A Minibinder Against a DUF1579 Domain-Containing Protein: Substitutions at the Interface

The target is a bacterial DUF1579 domain-containing protein, and the binder is a minibinder of 72 residues.

Target sequence: MSAEEKAMMEAYAKAATPGKQHQWLASKAGKWEFSGKFWMDPSKPATTSSGTVERTPILGGRVLAEKVSSPGFWGQPFEGYGLAGYDNVTGEFWGTWNDSMGTGVMISTGKCDDKGACTHKGEFVDPLTGKKKASRMTSRDEGADREVHEAFDQGPDGKEFKSMELVYTRKK
Starting binder sequence: MKPFFRGFSFNVANILRFLVVMLPVAKASTDPEEREEFREMIRYAKKLANAEPEDADRYKKLADLIMREFES

In silico complex, binder last:
């Protein structure tokens, strides 16, 4: 095998092999609970919610699956399902999200630093206009057993504000 | 309580989608607080639509249709 042929095979093998980013995602496996604050209207106090999260490493540790459950609102239980991964070729974390309120998928990409602080951008399509809508989200680790997730939206004046804060805490 | 979580955005499109999906539940509700909360969300969606002037009239029309169906 030539040096060039060996390098070609090694590039594909490296792309396919889980690394430290996949290990970091997989370390989040297990059961969690969340508490959240939500600001739909930035001029009003937050509303609160809570629920459970189950995270499972799948595909040989290449993807972390996340199932979210909440007792619901107005008598309607809520379920959500997400996938999170890291693409060795693009160098980006990626995610998908689906829930019981629709058929669309939100697809996100982002970067995380060595301390587990991440910024993601998600997109979905507005069924009324056919236009893409973007979301900006951040997350950070606060130790192995706690995460803080935030989302940002635009208010009626067009200014960005924090619309969501979720605290994930690992269940024992 | 509202079950908003990771992956949900409070833009006008998502708020209106939520309102359409939940309309039958809100119509059936006998809790005055839940019913007023639904109305407040509709009013806020109309206000938020002004921040997207190219599509504001379409968003407001949908919000008005939701309110009419809710109150019927």
């Amino acid at each position: 095998m030539s040096a060039e042929e060996k390098a070609m095979m090694e590039a594909y093998a490296k792309a396919a092999t889980p690394g430290k980013q996949h290990q970091w995602l997989a370390s989040k496996a297990g059961k969690w609970e969340f508490s959240g604050k939500f600001w739909m209207d930035p001029s009003k106090p937050a509303t609160t919610s809570s629920g459970t999260v189950e995270r499972t490493p799948i595909l040989g540790g290449r993807v972390l699956a996340e199932k979210v459950s909440s007792p619901g609102f107005w008598g309607q239980p809520f379920e959500g399902y997400g996938l999170a991964g890291y693409d060795n070729v693009t160098g980006e974390f990626w995610g998908t999200w689906n829930d019981s309120m629709g058929t669309g998928v939100m697809i996100s990409t982002g970067k995380c630093d060595d301390k587990g602080a991440c910024t993601h951008k998600g997109e979905f399509v507005d069924p009324l206009t056919g236009k893409k809508k973007a979301s900006r989200m951040t997350s950070r680790d606060e130790g192995a057993d706690r995460e803080v997730h935030e989302a940002f939206d635009q208010g009626p004046d067009g200014k960005e504000f924090k619309s969501m804060e979720l605290v994930y805490t690992r269940k024992k | 309580m509202k079950p908003f979580f990771r992956g949900f955005s409070f833009n006008v499109a998502n708020i209106l989608r939520f309102l359409v999906v939940m309309l039958p539940v809100a119509k059936a509700s006998t809790d005055p607080e839940e019913r007023e909360e639904f109305r407040e969300m509709i009013r806020y969606a109309k206000k938020l639509a002004n921040a997207e002037p190219e599509d504001a009239d379409r968003y407001k029309k949908l919000a008005d249709l939701i309110m009419r169906e809710f109150e019927s």

Every structure and every binding outcome below is computed, and none has been measured; whether any of these designs truly binds is unknown.

The target's site is largely strands and loops, rich in exposed nonpolar and aromatic residues. In the starting model, the binder's N-terminal loop lies near target Phe38, Phe73 and Phe78. Its first helix runs past target Met40, Trp74 and Met101, and its second covers target Trp74, Met40 and Pro156. The loop that follows places acidic residues near target Lys131 and Lys133, and the third helix begins beside target Asp126 and Leu128. Each variant is built from the best design so far, and its substitutions are carried forward only if it is predicted to bind better.

1. The first variant combines Tyr44Gly, on helix 2, with Asp55Ser, in the following loop. Tyr44 lies against target Met40, Asp41, Pro42 and Pro156 and hydrogen-bonds to the backbone of Met40; Asp55 forms a salt bridge with target Lys131. The predicted affinity of this variant, set against the best design so far, comes out behind. Gly44 keeps only slight contact with Met40 and Asp41, and the salt bridge is gone. Glycine has no side chain to cover this surface, which probably contributes, though the two losses are not separated.

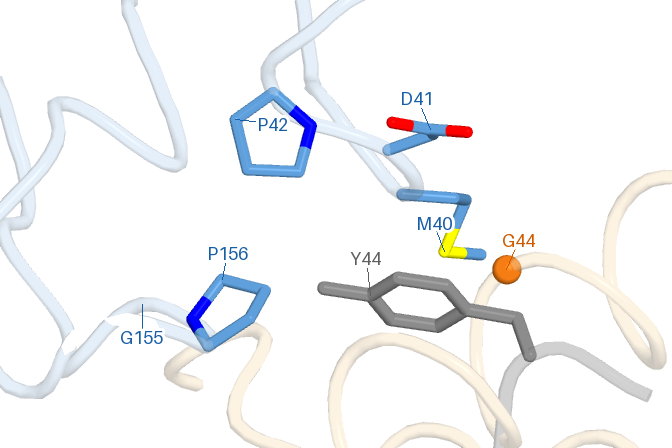
Tyr44Gly near target Met40, Asp41 and Pro156, with the old side chain in gray, the new one in orange and the target's residues in blue. These views use one predicted model apiece and draw its polar contacts as dashes; the text follows the consensus of the predictions, so the two can differ.

2. Phe18Val, on helix 1, is paired with Tyr59Leu, on helix 3. Phe18 touches target Phe73, Trp74 and Met101; Tyr59 hydrogen-bonds to target Asp126 and rests on Leu128 and Thr129. Here's the takeaway for Phe18Val with Tyr59Leu: predicted binding deteriorates. Val18 loses its steady contacts, while Leu59 keeps only Leu128. Leucine cannot hydrogen-bond to Asp126, a likely part of the cost, but this variant alone does not say which substitution matters.

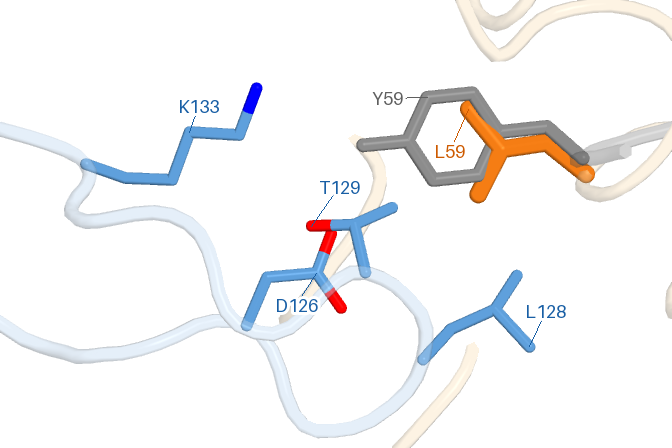
Tyr59Leu near target Asp126, Leu128, Thr129 and Lys133.

3. Phe4Met and Phe5Met both fall in the N-terminal loop, where Phe4 meets target Phe38 and Phe5 meets target Phe78. Modeling suggests that, upon these substitutions, the binder retains its affinity for the target. Each methionine touches the same target residue as the phenylalanine it replaces. Both side chains are large and nonpolar, which may be all this pose asks of them.

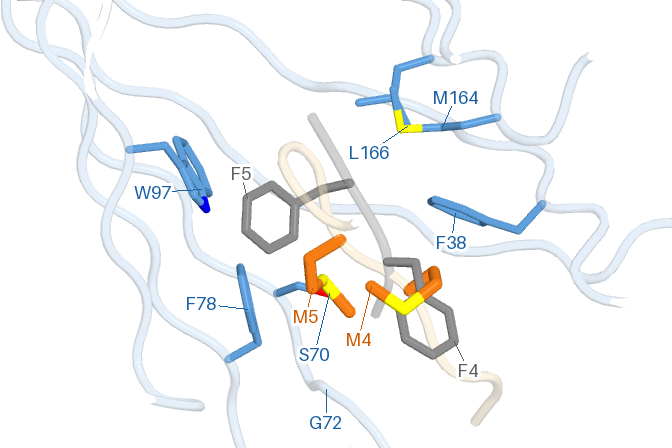
Phe4Met and Phe5Met near target Phe38, Phe78, Trp97 and Leu166.

4. Asn11Tyr sits at the end of the N-terminal loop and Ile15Met on helix 1. Asn11 contacts target Phe124, and Ile15 contacts target Met40. Per the model, binding after this pair of substitutions, relative to the best design so far, moves downward. Yet Tyr11 still reaches Phe124 and adds Ala134, Asp153 and Gln154, while Met15 stays on Met40. The contacts do not explain the loss.

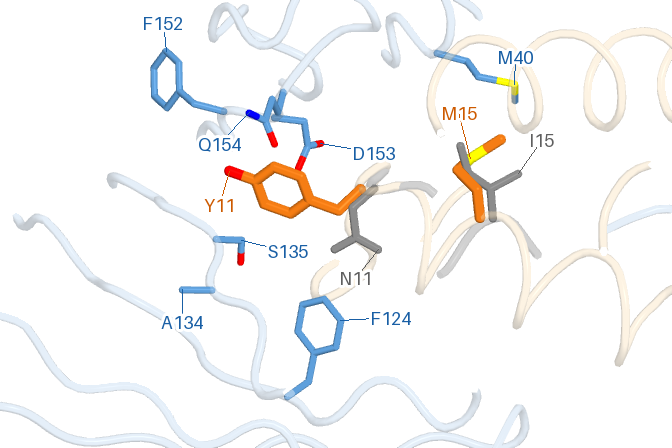
Asn11Tyr and Ile15Met near target Met40, Phe124, Asp153 and Gln154.

5. Phe10Pro, in the N-terminal loop, comes with Glu40Asp, on helix 2. Phe10 lies against target Phe38 and Met40, and its backbone hydrogen-bonds to target Asp153; Glu40 has only slight contact with target Lys44. For this variant, predicted affinity versus the best design so far is similar. Pro10 gives up Phe38 and the backbone hydrogen bond but touches Met40, Asp153 and Ser163. Asp40 behaves as Glu40 did, as expected when the charge is kept.

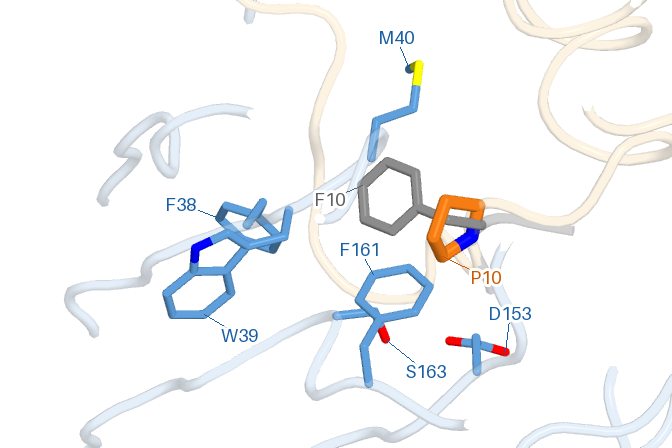
Phe10Pro near target Phe38, Met40, Asp153 and Ser163.

6. Pro3Glu and Glu54Leu lie in separate loops. Pro3 rests on target Phe73, and Glu54 forms a salt bridge with target Lys131. The predicted affinity of this variant, set against the best design so far, comes out even. Neither new residue holds a steady target contact, although Met41 of the binder gains target Phe73 and Trp74. Those nonpolar contacts may offset what is lost.

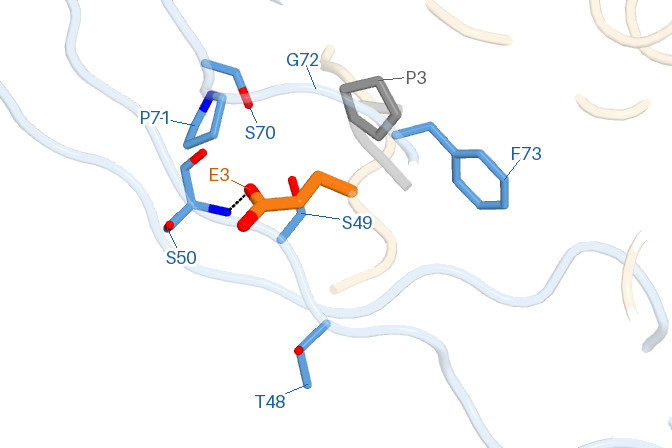
Pro3Glu near target Thr48, Ser70, Pro71 and Phe73.

7. Lys2Gln, near the N-terminus, is joined by Met22Phe, on helix 1. Lys2 only grazes target Thr47, Thr48 and Phe73, whereas Met22 touches Phe73, Trp74, Gln76 and Met101. Here's the takeaway for Lys2Gln with Met22Phe: predicted binding holds steady. Phe22 keeps all four of Met22's contacts, consistent with one large nonpolar side chain replacing another, and Gln2 makes only a slight contact with Met137.

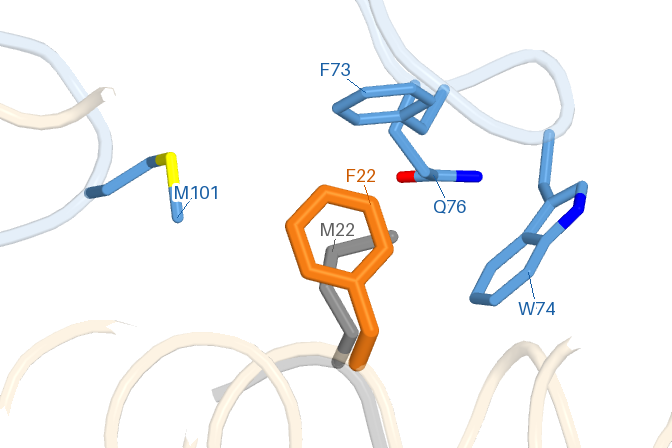
Met22Phe near target Phe73, Trp74, Gln76 and Met101.

8. Phe10Tyr returns to the N-terminal loop, with Glu52Gln in the loop after helix 2. Phe10 has the contacts described in paragraph 5, and Glu52 forms a salt bridge with target Lys133. Modeling suggests that, upon Phe10Tyr and Glu52Gln, the binder retains its affinity for the target. Tyr10 keeps Phe38, Met40 and the backbone hydrogen bond to Asp153, and adds Ser163. Gln52 exchanges the salt bridge for a hydrogen bond to Lys133, so a polar partner remains.

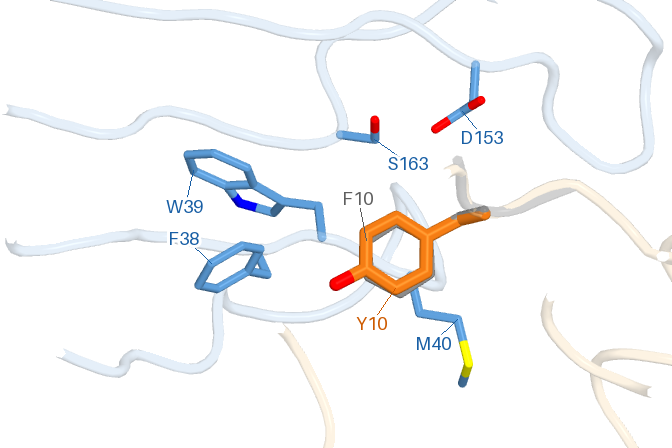
Phe10Tyr near target Phe38, Met40, Asp153 and Ser163.

9. Glu34Ser and Tyr44Trp are both on helix 2. Glu34 touches target Trp74, and Tyr44 covers Met40, Asp41, Pro42 and Pro156 while hydrogen-bonding to the backbone of Met40. Per the model, binding after these substitutions, relative to the best design so far, moves neither up nor down. Trp44 reproduces every listed contact of Tyr44, including the hydrogen bond, and Ser34 still meets Trp74. Another large aromatic side chain seems to suit position 44.

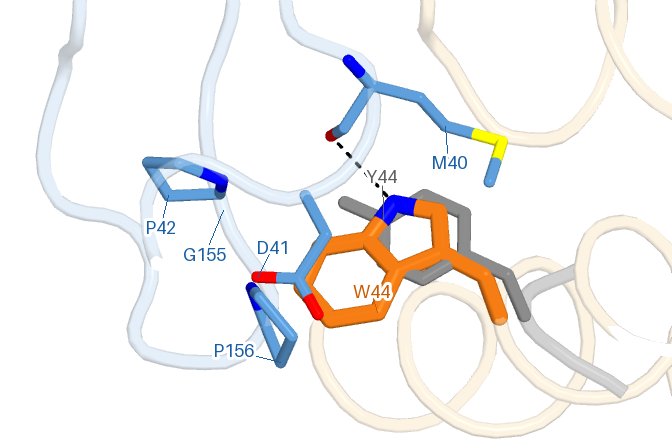
Tyr44Trp near target Met40, Asp41, Pro42 and Pro156.

10. Phe5Val is in the N-terminal loop and Asn14Val on helix 1. Phe5 contacts target Phe78, and Asn14 contacts target Phe124. For this variant, predicted affinity versus the best design so far is similar. Val5 moves to Met137, Met164 and Leu166, while Phe8 of the binder takes up contact with Phe78. Val14 remains on Phe124. The new nonpolar contacts may compensate for the old.

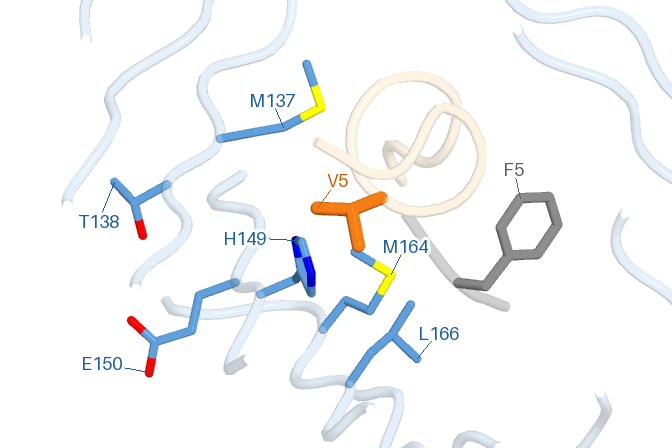
Phe5Val near target Met137, Met164 and Leu166, with the old binder laid onto the new pose.

11. Glu37Gln, on helix 2, accompanies Tyr59Phe, on helix 3. Glu37 hydrogen-bonds to target Trp74; Tyr59 hydrogen-bonds to Asp126 and lies on Leu128 and Thr129. The predicted affinity of this variant, set against the best design so far, comes out behind. Gln37 keeps its hydrogen bond, and Phe59 still touches Asp126, Leu128 and Thr129. What disappears at position 59 is the hydroxyl and its hydrogen bond, the likelier cause, as in the Tyr59Leu variant.

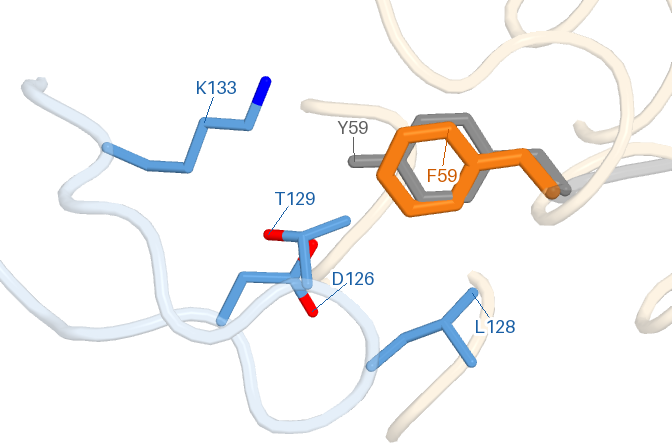
Tyr59Phe near target Asp126, Leu128, Thr129 and Lys133.

12. Asn14Ile, on helix 1, is paired with Glu54Gln, in the loop before helix 3. Asn14 touches target Phe124, and Glu54 forms a salt bridge with Lys131. Here's the takeaway for Asn14Ile with Glu54Gln: predicted binding holds steady. The pose shifts, and Pro3, Phe4 and Phe5 lose their earlier contacts, while Met41 gains Trp74. Ile14 stays on Phe124, a reasonable nonpolar match, and Gln54 makes only slight contact with Lys131.

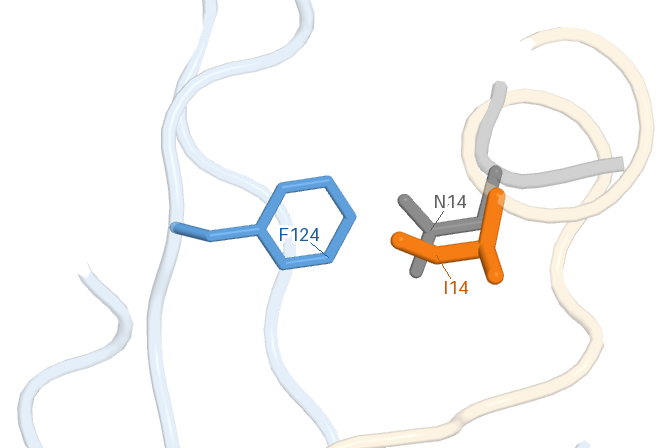
Asn14Ile near target Phe124.

13. Tyr44Leu and Lys47Gly again alter helix 2. Tyr44 has the contacts given in paragraph 9, and Lys47 lies against target Pro156. Modeling suggests that, upon Tyr44Leu and Lys47Gly, the binder loses affinity for the target. Leu44 retains only Met40, and Gly47 has no steady contact. Leucine is smaller than tyrosine and cannot make its hydrogen bond, a probable factor, although Lys47Gly may share the blame.

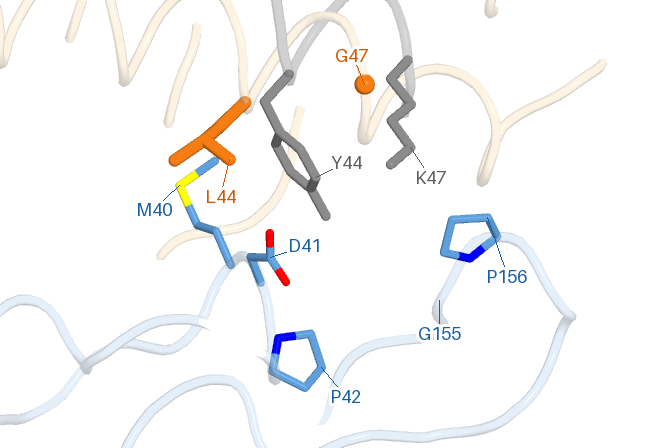
Tyr44Leu and Lys47Gly near target Met40, Asp41, Pro42 and Pro156.

14. Phe4Tyr, in the N-terminal loop, is combined with Arg58Leu, on helix 3. Phe4 meets target Phe38, and Arg58 hydrogen-bonds to the backbone of Leu128. Per the model, binding after these substitutions, relative to the best design so far, moves neither up nor down. The pose shifts and Tyr4 has no steady contact, but Leu58 and the binder's Leu62 both touch Leu128. This added nonpolar contact may balance the lost hydrogen bond.

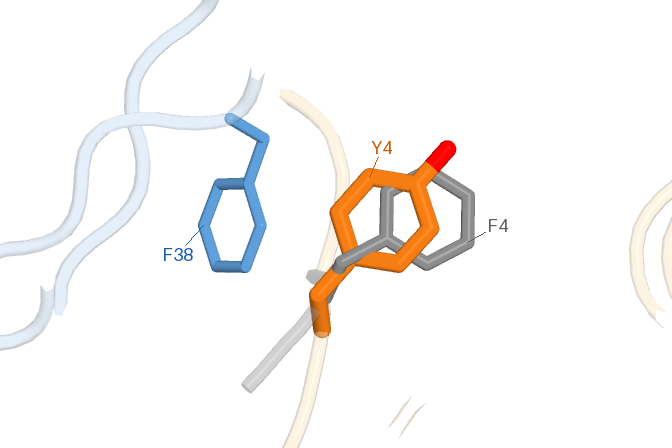
Phe4Tyr near target Phe38.

15. Phe18Trp and Val21Thr are neighbors on helix 1. Phe18 touches target Phe73, Trp74 and Met101, and Val21 touches Met101. For this variant, predicted affinity versus the best design so far is similar. Trp18 and Thr21 both keep Met101, but Trp18 loses the two aromatic residues, and Met22 loses Trp74. Contact with Met101 may be enough here.

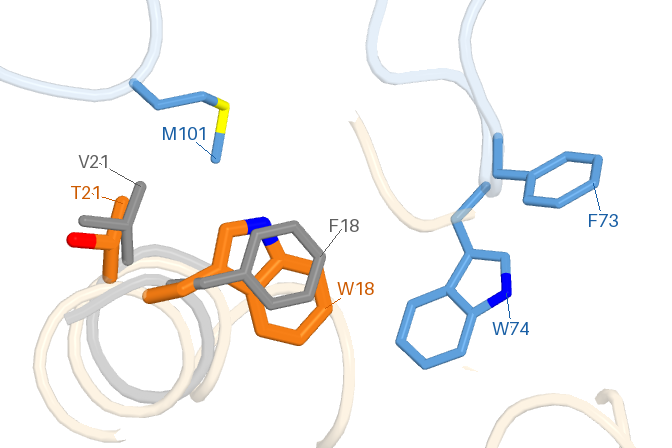
Phe18Trp and Val21Thr near target Phe73, Trp74 and Met101.

16. Phe5Trp, in the N-terminal loop, is tested with Phe18Ile, on helix 1. Phe5 meets target Phe78; Phe18 meets Phe73, Trp74 and Met101. The predicted affinity of this variant, set against the best design so far, comes out even. Trp5 turns to Glu66, Trp97, Leu166 and Tyr168, with a hydrogen bond to Tyr168, while Ile18 keeps Phe73 and Met101. Position 5 again finds other partners, perhaps because several nonpolar residues lie within reach.

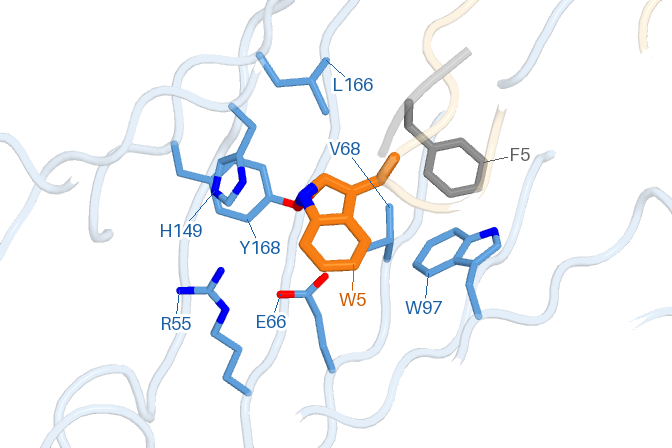
Phe5Trp near target Glu66, Trp97, Leu166 and Tyr168.

17. Lys2Val, near the N-terminus, joins Arg17Leu, on helix 1. Lys2 has only slight contacts, with target Thr47, Thr48 and Phe73; Arg17 hydrogen-bonds to the backbone of Met101. Here's the takeaway for Lys2Val with Arg17Leu: predicted binding improves. Both substitutions are carried forward. Neither new side chain holds a steady contact, but the pose shifts: Phe5 gains Val68 and Leu166, and Met41 gains Phe73, while Pro3, Phe4 and Phe18 each lose a contact. The benefit may come through Phe5's nonpolar contacts, and it cannot be assigned to either substitution.

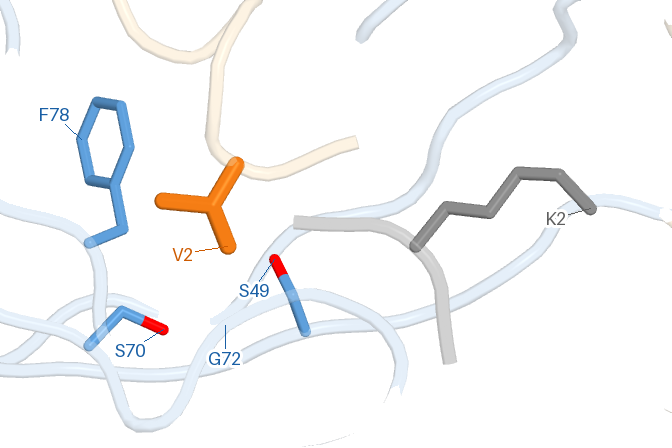
Lys2Val near target Ser49, Ser70, Gly72 and Phe78, with the old binder laid onto the new pose.

18. Gly7Met and Phe10Gly, both in the N-terminal loop, are added to that new best design. Gly7 has no steady contact; Phe10 now lies against target Phe38, Trp39, Met40 and Ser163, with its backbone hydrogen-bonded to Asp153. Modeling suggests that, upon Gly7Met and Phe10Gly, the binder gains affinity for the target. Both are carried forward. Met7 reaches Phe78 and Met101, Gly10 keeps the backbone hydrogen bond, and Met1 gains Leu64, Glu66 and Ala84. Added nonpolar contact probably outweighs the lost phenylalanine, though the two effects are not isolated.

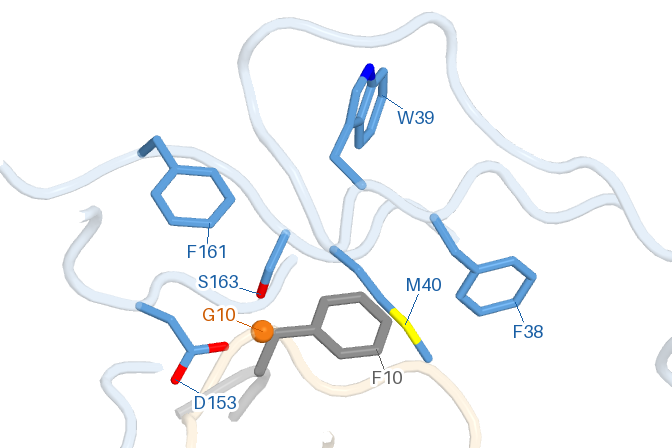
Phe10Gly near target Phe38, Trp39, Met40 and Asp153.

The overall best design is this last one, carrying Lys2Val, Gly7Met, Phe10Gly and Arg17Leu, and its predicted affinity is far higher than the starting design's.

Final binder sequence: MVPFFRMFSGNVANILLFLVVMLPVAKASTDPEEREEFREMIRYAKKLANAEPEDADRYKKLADLIMREFES

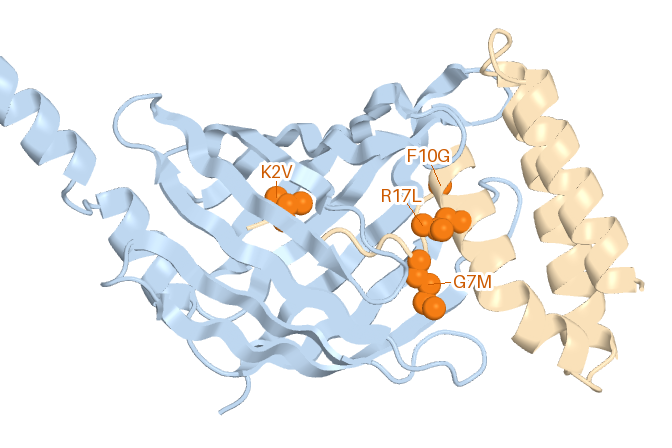
The whole final complex, with the target in pale blue, the binder in pale orange and the side chains that differ from the start as orange spheres.

What does this target want from a binder? The predictions favor a nonpolar N-terminal loop. In the final model, Phe5 sits among target Phe34, Phe38, Val68, Phe78, Trp97, Met164 and Leu166, with Met1, Pro3, Phe4 and Met7 on nearby surface. Methionine, valine and tryptophan were all tolerated at position 5, but only in the earlier pose. Position 10 needs no large side chain.

On the helices, position 44 favors a large aromatic residue that covers Met40 and Pro156: tryptophan held steady, while glycine and leucine accompanied losses. Position 59 favors tyrosine, whose hydrogen bond to Asp126 was missing from both weaker variants there. Positions 14, 18 and 22 accept various nonpolar residues, although valine at 18 appeared in a weaker pair.

Acidic residues at 52, 54 and 55 suit target Lys131 and Lys133, yet changes at 52 and 54 cost nothing noticeable. The predictions advise against shrinking residue 44 or removing the hydroxyl of residue 59, and suggest caution with tyrosine at 11. Because substitutions came in pairs, each lesson remains provisional.